# Fitting a helical minibinder to PaaJ

## The target and its site

Our target was PaaJ, a phenylacetate-CoA oxygenase subunit from the Bacteroidota/Chlorobiota group. Its site consisted mostly of loops rich in hydrophobic residues, together with a stretch of helix and a short strand.

Target sequence: MKPTPATSRDVYTWLEAVKDPEIPVLSLVDLGVITDVVVENTTVDIEMTPTFVGCPALDIMKQEITETLLQRGMTEVRIVVNFRDPWSSDKISEKGRRALKEFGLAPPLPAKVFTDLEVLEHVSCPRCEGTNTTLKNVFGPTLCRSIHYCFDCQESFEQFKPL

The starting design, an 80-residue minibinder: SYEEQYLAREILILLKILLYLAKRDGYKKLEKDVKKLIKIFEENEGKDSKELIEMFKKLYEKNKKVMNKYGFEKFIKMLN

Computed backbone of the complex, before any changes:
């Protein structure tokens, strides 16, 4: 007996197993880069937007999405990257924000707050939750992370940023 | 293209962050150069994106030592 045709909801659930290549606790669904899913029988059309233009992980993400969905019985996976509607940190789910903090990264601030530069200077430390911090590097080990210093803990920490 | 427009908007945000850092850390030359470029980016929003990106690359070459302290070398490599 053939299973019931997959729905878009099923696809979103299955994609929770596909993680950001640099942040393994964070699914692509929680990151908010999957902007649309349309399923027709065993064909799935996926639209995504990158967190950063030219992200080197984008091809890896597409490959992992395709492999995951083919393993779930999809026969064709079509992925389109959309640059018209920019991604913003508001797209990250609450589950994703908690995962980032537990991983030891400060989660990104809401997109509206990025127009107020003082909030970048006083990012909450993921260890002590204090705001006695300073921005040290706009780009840390990767393009997606900034480096900050917590004066109370006397340690550096990283923040996942949308840039 | 949309990709270049998106990148130019991201660069404008980076310029605003860079202006803040230059003021905080006393880098007067960088502050002056960045202020000028922010105005140009804002006046040309949605157009001339390729030229705006090239102007940012020129800003980096003029201020490489200081901008590298903030980690911009990797970003510039991605642009090239």
């Amino acid at each position: 007996m053939k299973p019931t045709p997959a729905t878009s909801r099923d696809v979103y659930t299955w994609l929770e197993a596909v993680k950001d290549p640099e942040i393994p606790v964070l699914s692509l669904v929680d990151l908010g880069v999957i902007t649309d899913v349309v399923v027709e029988n065993t064909t799935v059309d996926i639209e995504m937007t990158p967190t950063f233009v030219g992200c080197p992980a984008l091809d890896i993400m597409k490959q992992e999405i395709t492999e995951t969905l083919l393993q779930r019985g999809m026969t064709e996976v079509r992925i389109v990257v959309n640059f018209r509607d920019p991604w913003s940190s508001d797209k990250i789910s609450e589950k994703g924000r908690r995962a980032l903090k537990e991983f030891g990264l400060a989660p990104p601030l809401p997109a509206k707050v990025f127009t107020d530069l003082e909030v970048l200077e006083h990012v909450s430390c993921p260890r002590c939750e204090g705001t006695n911090t300073t921005l040290k590097n706009v780009f840390g080990p990767t393009l997606c992370r900034s480096i900050h210093y917590c004066f109370d803990c006397q340690e550096s920490f990283e923040q996942f940023k949308p840039l | 293209s949309y990709e270049e427009q998106y990148l130019a908007r991201e660069i404008l945000i980076l310029l605003k962050i860079l202006l803040y850092l230059a003021k905080r850390d006393g880098y007067k030359k960088l502050e002056k150069d960045v202020k000028k470029l922010i105005k140009i980016f804002e006046e040309n929003e949605g157009k001339d994106s390729k030229e705006l990106i090239e102007m940012f690359k020129k800003l980096y070459e003029k201020n490489k030592k200081v901008m590298n302290k903030y980690g911009f070398e990797k970003f510039i490599k991605m642009l090239n």

The binder's helix 1 ran from the target loops around Phe52 and Phe83, past Leu163, to the target's Glu121 and the strand beginning at Thr134. The end of binder helix 3 met target Asn137 to Phe139, and helix 4 lay against target Phe52, Phe139 and Leu143.

In each round, a script made one or two replacements in the baseline, the best design up to that point. All structures and outcomes were computed predictions, and none was checked by experiment.

## The strand and the loop that follows it

Round 1 tried R24K/Y70T, and the pair ranked worse. On binder helix 1, Arg24 had formed a salt bridge with target Glu121 and hydrogen bonds to Thr134 and the Leu135 backbone. Lysine kept the hydrogen bonds but lost the salt bridge, perhaps because its single amine cannot span as many partners as arginine's broad guanidinium group. On helix 3, Tyr70 had bonded backbone to backbone with target Val138 and Phe139, which threonine only grazed. Either loss could have mattered, and new contacts from binder Arg9 and Ile17 did not make up the difference.

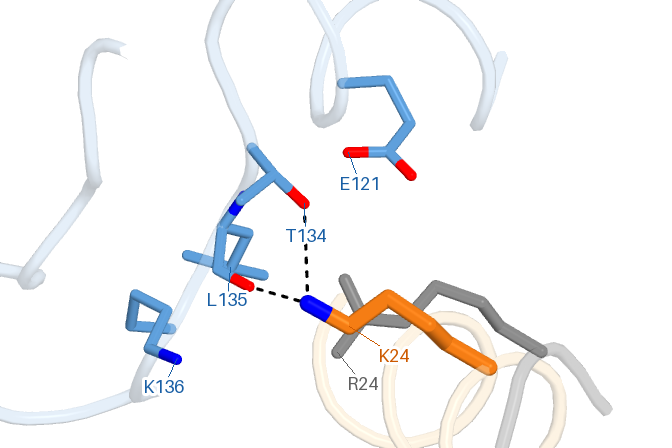
R24K, with the old side chain in gray, the new one in orange, and target Glu121, Thr134, Leu135 and Lys136 in blue. These views use one predicted model apiece and draw its polar contacts as dashes; some don't hold up in repeat predictions, and the text doesn't count them.

Round 2, R24A/M78K, ranked far worse. The binder could not be placed reliably, so there were no new contacts to read. Alanine removed the polar group of Arg24, while lysine put a charge on helix 4 where Met78 had rested against target Gly54 and Leu143. Both were plausible liabilities.

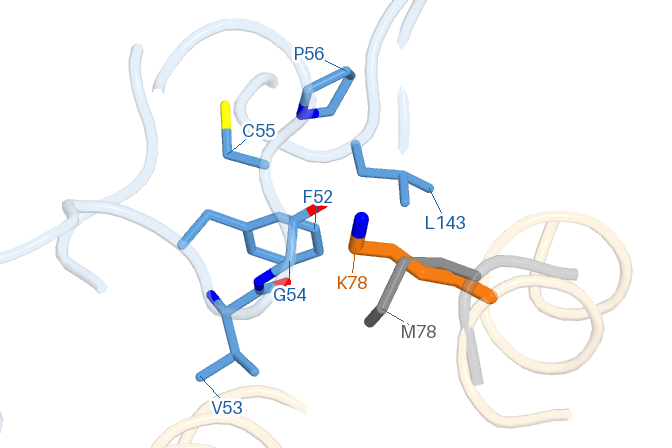
M78K, shown with target Phe52, Val53, Gly54 and Leu143.

In round 3, K69F/F75V was predicted to impair binding. The backbone of binder Lys69, on helix 3, had hydrogen-bonded to target Asn137, whereas phenylalanine hardly reached it. On helix 4, Phe75 had touched target Phe52 and Phe139, and the smaller valine kept only Phe139. Binder Tyr70 and Lys74 also lost their bonds to the target backbone, which suggested that this whole stretch had loosened.

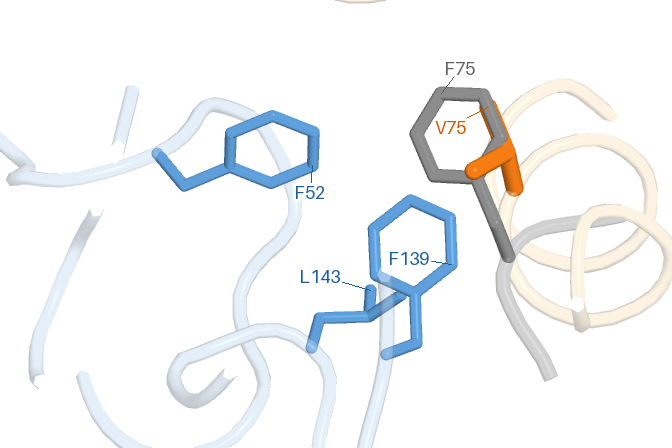
F75V beside target Phe52, Phe139 and Leu143.

Round 4 made the single replacement Y70E, which ranked worse. Like threonine, glutamate lost the backbone bonds to target Val138 and Phe139, and binder Met78 also slipped away from target Leu143. Why should a side chain affect bonds made by the backbone? One reading is that tyrosine helped hold the end of helix 3 in the position those bonds required.

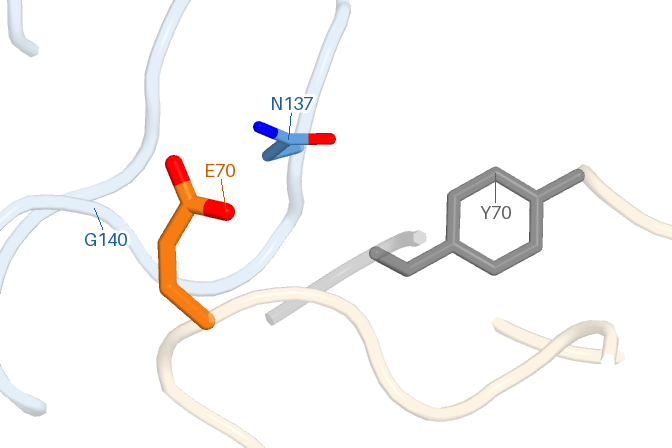
Y70E near target Asn137 and Gly140, with the old binder laid onto the new pose.

## Along helix 1

Round 5 brought Y6I, and the ranking stayed about level. Binder Tyr6 had hydrogen-bonded to the backbones of target Pro50 and Trp87 while nestling among Val53, Phe83 and Pro86. Isoleucine retained just the contacts with Val53 and Phe83. A hydrophobic side chain was apparently enough here, although it offered no gain and was not kept.

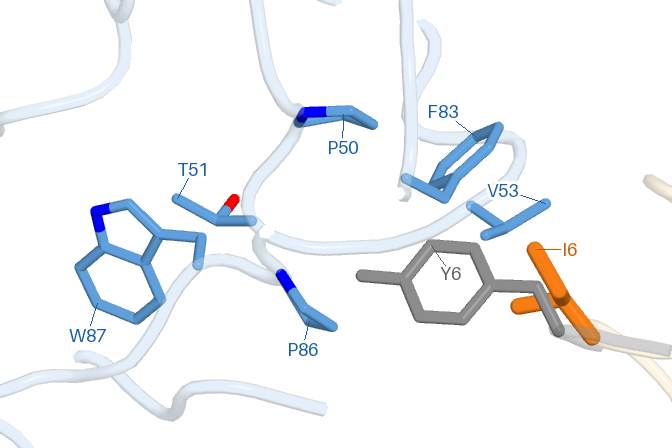
Y6I among target Pro50, Val53, Phe83, Pro86 and Trp87.

With I17N/M78A in round 6, predicted binding was little changed. In the middle of helix 1, asparagine still touched target Leu120, as Ile17 had. Alanine largely gave up Met78's hold on target Gly54 and Leu143, while binder Tyr20 gained a hydrogen bond to target Glu121. Either the two hydrophobic side chains contributed little, or the new bond offset their loss.

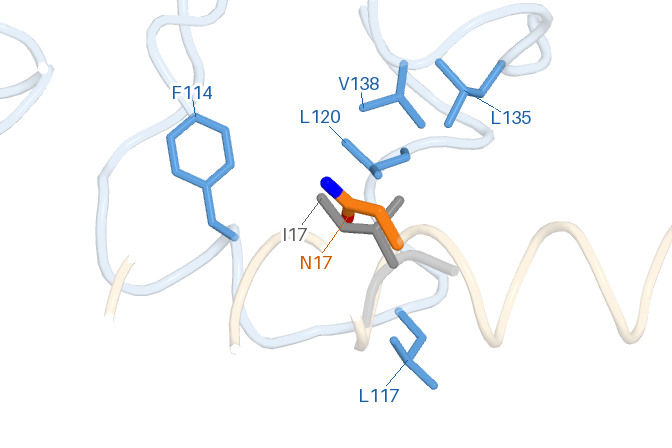
I17N with target Phe114, Leu117, Leu120, Leu135 and Val138.

Round 7 combined two helix 1 replacements, I13F/Y20N, and ranked about the same as the baseline. Binder Ile13 had touched target Leu163, and phenylalanine extended that to Phe114 and Pro162. Tyr20 had lain against target Leu117 and Glu121, but the shorter asparagine reached only Leu117. A gain may have cancelled a loss, or neither may have mattered much.

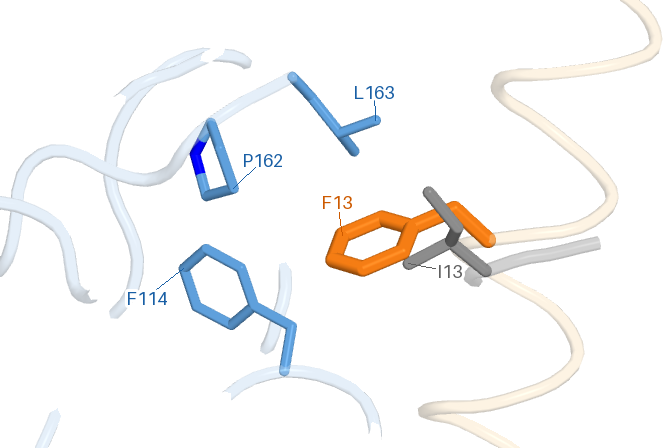
I13F next to target Phe114, Pro162 and Leu163.

## The patch around Phe139 and Leu163

For round 8 the replacements were I13V/F72W, and the design ranked worse. Valine preserved the contact with target Leu163. On binder helix 4, Phe72 had covered target Val138 and Phe139, whereas tryptophan met only Phe139. The larger ring may have fitted poorly against this loop, though a cost from the smaller valine could not be excluded.

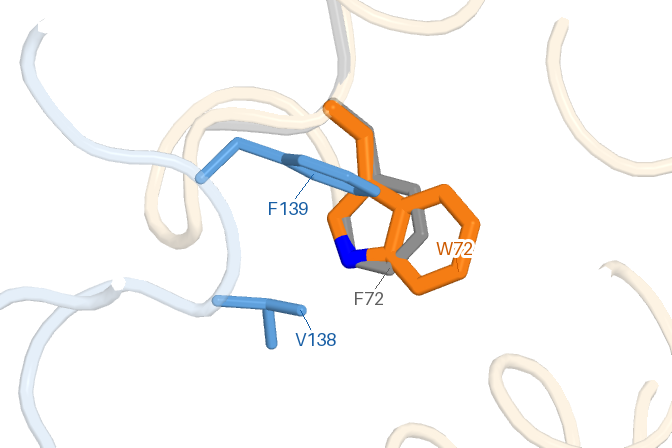
F72W with target Val138 and Phe139.

Round 9, L14K/Y70I, was predicted to impair binding severely. No dependable arrangement of the complex emerged. Leu14, on binder helix 1, had sat against target Phe139 and Leu163, a greasy setting where burying a lysine would probably be costly. Isoleucine may also have disturbed the backbone bonds at position 70, as threonine and glutamate had appeared to do.

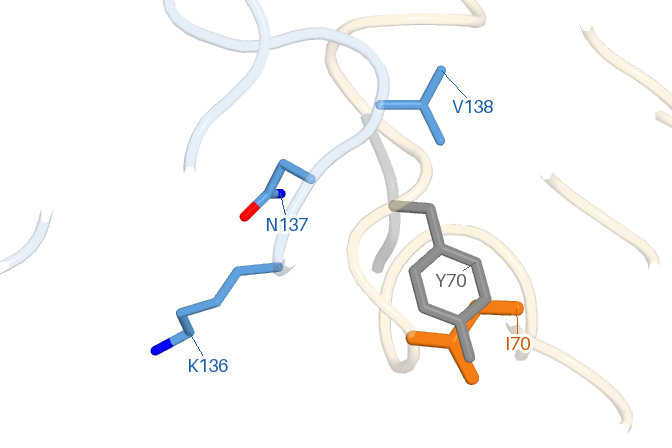
Y70I near target Lys136, Asn137 and Val138, with the variant laid onto the earlier design's pose.

Round 10 paired R24Q/F72M and ranked far worse. Again the binder's placement was too uncertain to interpret. Glutamine can donate hydrogen bonds but lacks the charge that Arg24 had offered target Glu121, and methionine lacks the flat ring that Phe72 had laid against Val138 and Phe139. Their shares of the damage could not be separated. The starting design was still the baseline.

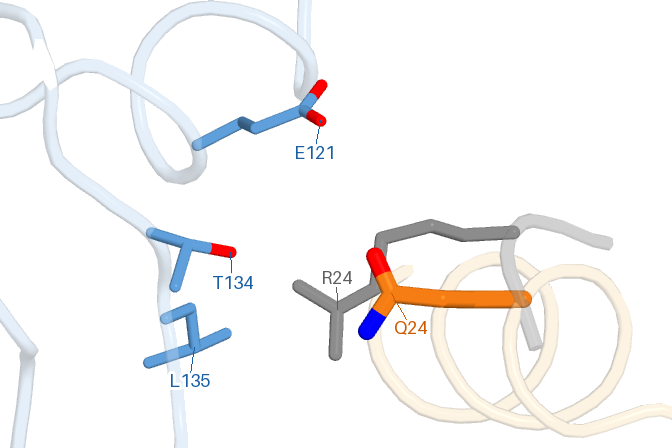
R24Q, shown with target Glu121, Thr134 and Leu135.

## The two ends of helix 1

In round 11, Y2D/K65D was predicted to improve binding, and both replacements entered the baseline. At the start of helix 1, Tyr2 had leaned on target Arg84, while aspartate merely brushed Phe83. Position 65, on helix 3, had no consistent target contact before or after. These contacts did not explain the gain. Added negative charge may have suited the neighborhood of target Arg84 or eased repulsion within the lysine-rich binder, but neither replacement was tested alone.

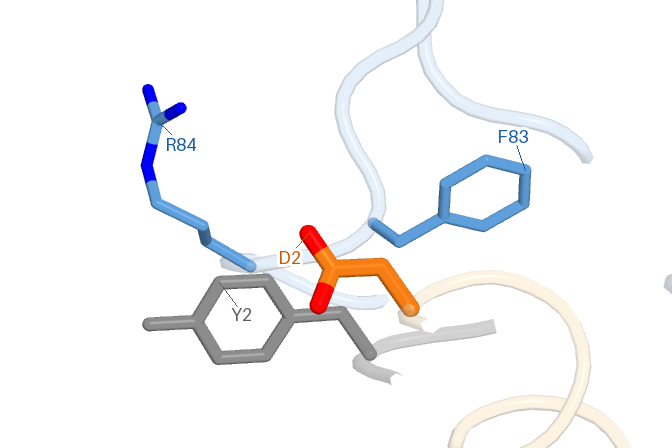
Y2D beside target Phe83 and Arg84.

Round 12 applied R24N to this new baseline, and it ranked far worse. Arginine's bonds to target Glu121, Thr134 and Leu135 all vanished, and asparagine found no lasting partner. Binder Tyr70 also lost its backbone bond to target Phe139, while Arg9 and Lys16 picked up contacts with target Pro86 and Leu117, respectively. Here position 24 was isolated. The likely need was for arginine's combination of reach, charge and hydrogen-bond donors, which also fitted the poorer designs carrying lysine, alanine or glutamine.

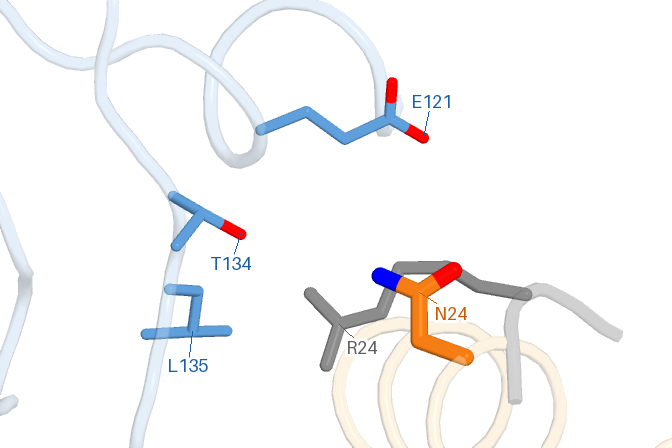
R24N with target Glu121, Thr134 and Leu135.

Round 13 introduced Y20H, which ranked better and was carried forward. One helical turn from Arg24, binder Tyr20 had contacted target Leu117, Glu118 and Glu121 in the baseline. Histidine kept those contacts and added a hydrogen bond to Glu121, and binder Ile17 now reached target Leu163. A compact polar ring may have allowed snug packing and hydrogen bonding together, which asparagine had not managed. The bond alone may not be the whole explanation, since tyrosine had made one in round 6 without a net gain.

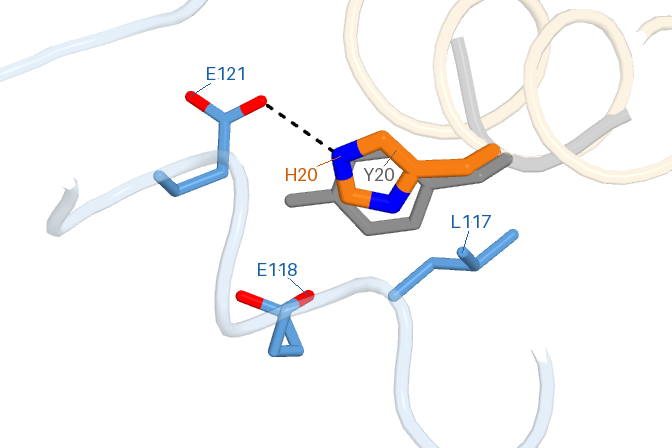
Y20H alongside target Leu117, Glu118 and Glu121.

## The loop from Phe139 to Leu143

L14F, in round 14, left predicted binding essentially unchanged. In this baseline, binder Leu14 touched only target Phe139. Phenylalanine added Phe52, Val138 and Leu163, and binder Met78 also reached Phe52. The wider contact brought no reward, perhaps because leucine already filled the space adequately, and so leucine stayed.

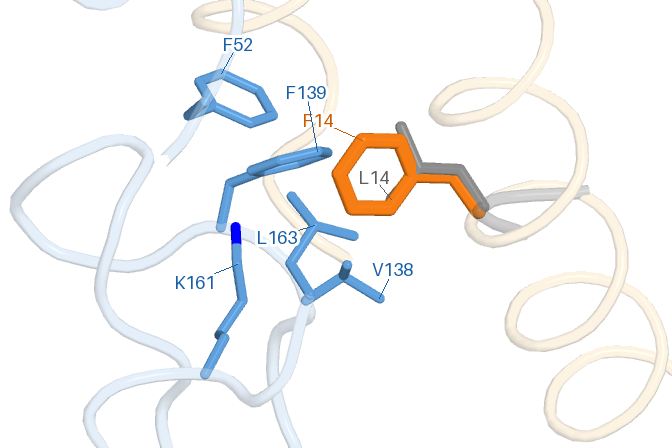
L14F among target Phe52, Val138, Phe139 and Leu163.

Round 15 tested K74M, and it ranked on a par with the baseline. Lys74, on binder helix 4, had been hydrogen-bonding to the backbone of target Gly140. Methionine instead lay against Thr142 and Leu143. Exchanging a polar bond for nonpolar contact seemed an even trade, and it was not adopted.

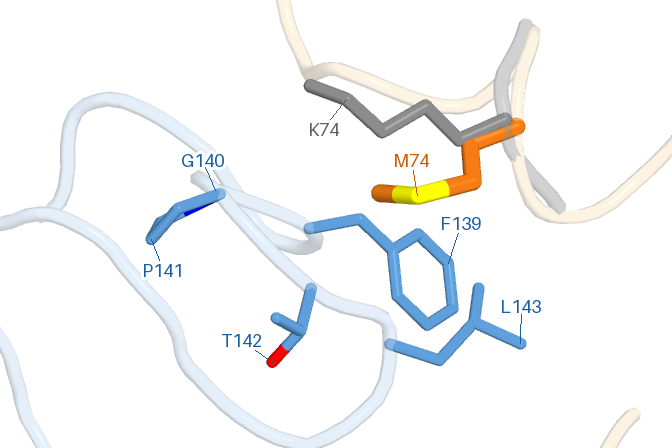
K74M beside the target loop from Phe139 to Leu143.

## The whole interface

The best design overall was the one from round 13, carrying Y2D/Y20H/K65D. It ranked far better than the start, and its interface was predicted with confidence. In this model binder Asp2 formed a salt bridge with target Arg84, a contact not seen in round 11 and therefore only a tentative explanation for that gain.

Final sequence: SDEEQYLAREILILLKILLHLAKRDGYKKLEKDVKKLIKIFEENEGKDSKELIEMFKKLYEKNKDVMNKYGFEKFIKMLN

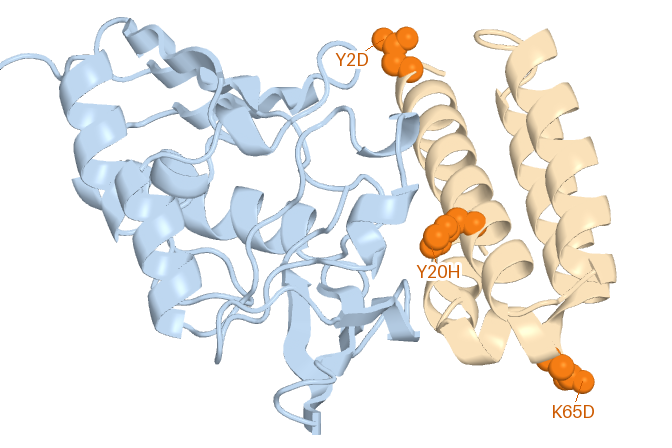
The whole final complex, with the target in pale blue, the binder in pale orange and the side chains of Y2D/Y20H/K65D as orange spheres.

So what did PaaJ want from a binder? Most clearly, the predictions favored arginine at binder position 24, linking target Glu121 to the strand at Thr134 and Leu135, with histidine at 20 also engaging Glu121. They favored tyrosine at 70, its backbone paired with target Val138 and Phe139, and aspartates at 2 and 65, taken together.

Around target Phe139 they favored hydrophobic side chains: leucine or phenylalanine at binder position 14 and, on the evidence of paired replacements only, phenylalanine at 72 and 75. Positions 6 and 74 each accepted a hydrophobic substitute, and 17 and 78 tolerated a joint change to asparagine and alanine.

The predictions argued against replacing Arg24 or unsettling the binder's backbone around positions 69 and 70. Less certainly, they also argued against lysine at the hydrophobic positions 14 and 78, and against resizing the side chains at 72 and 75.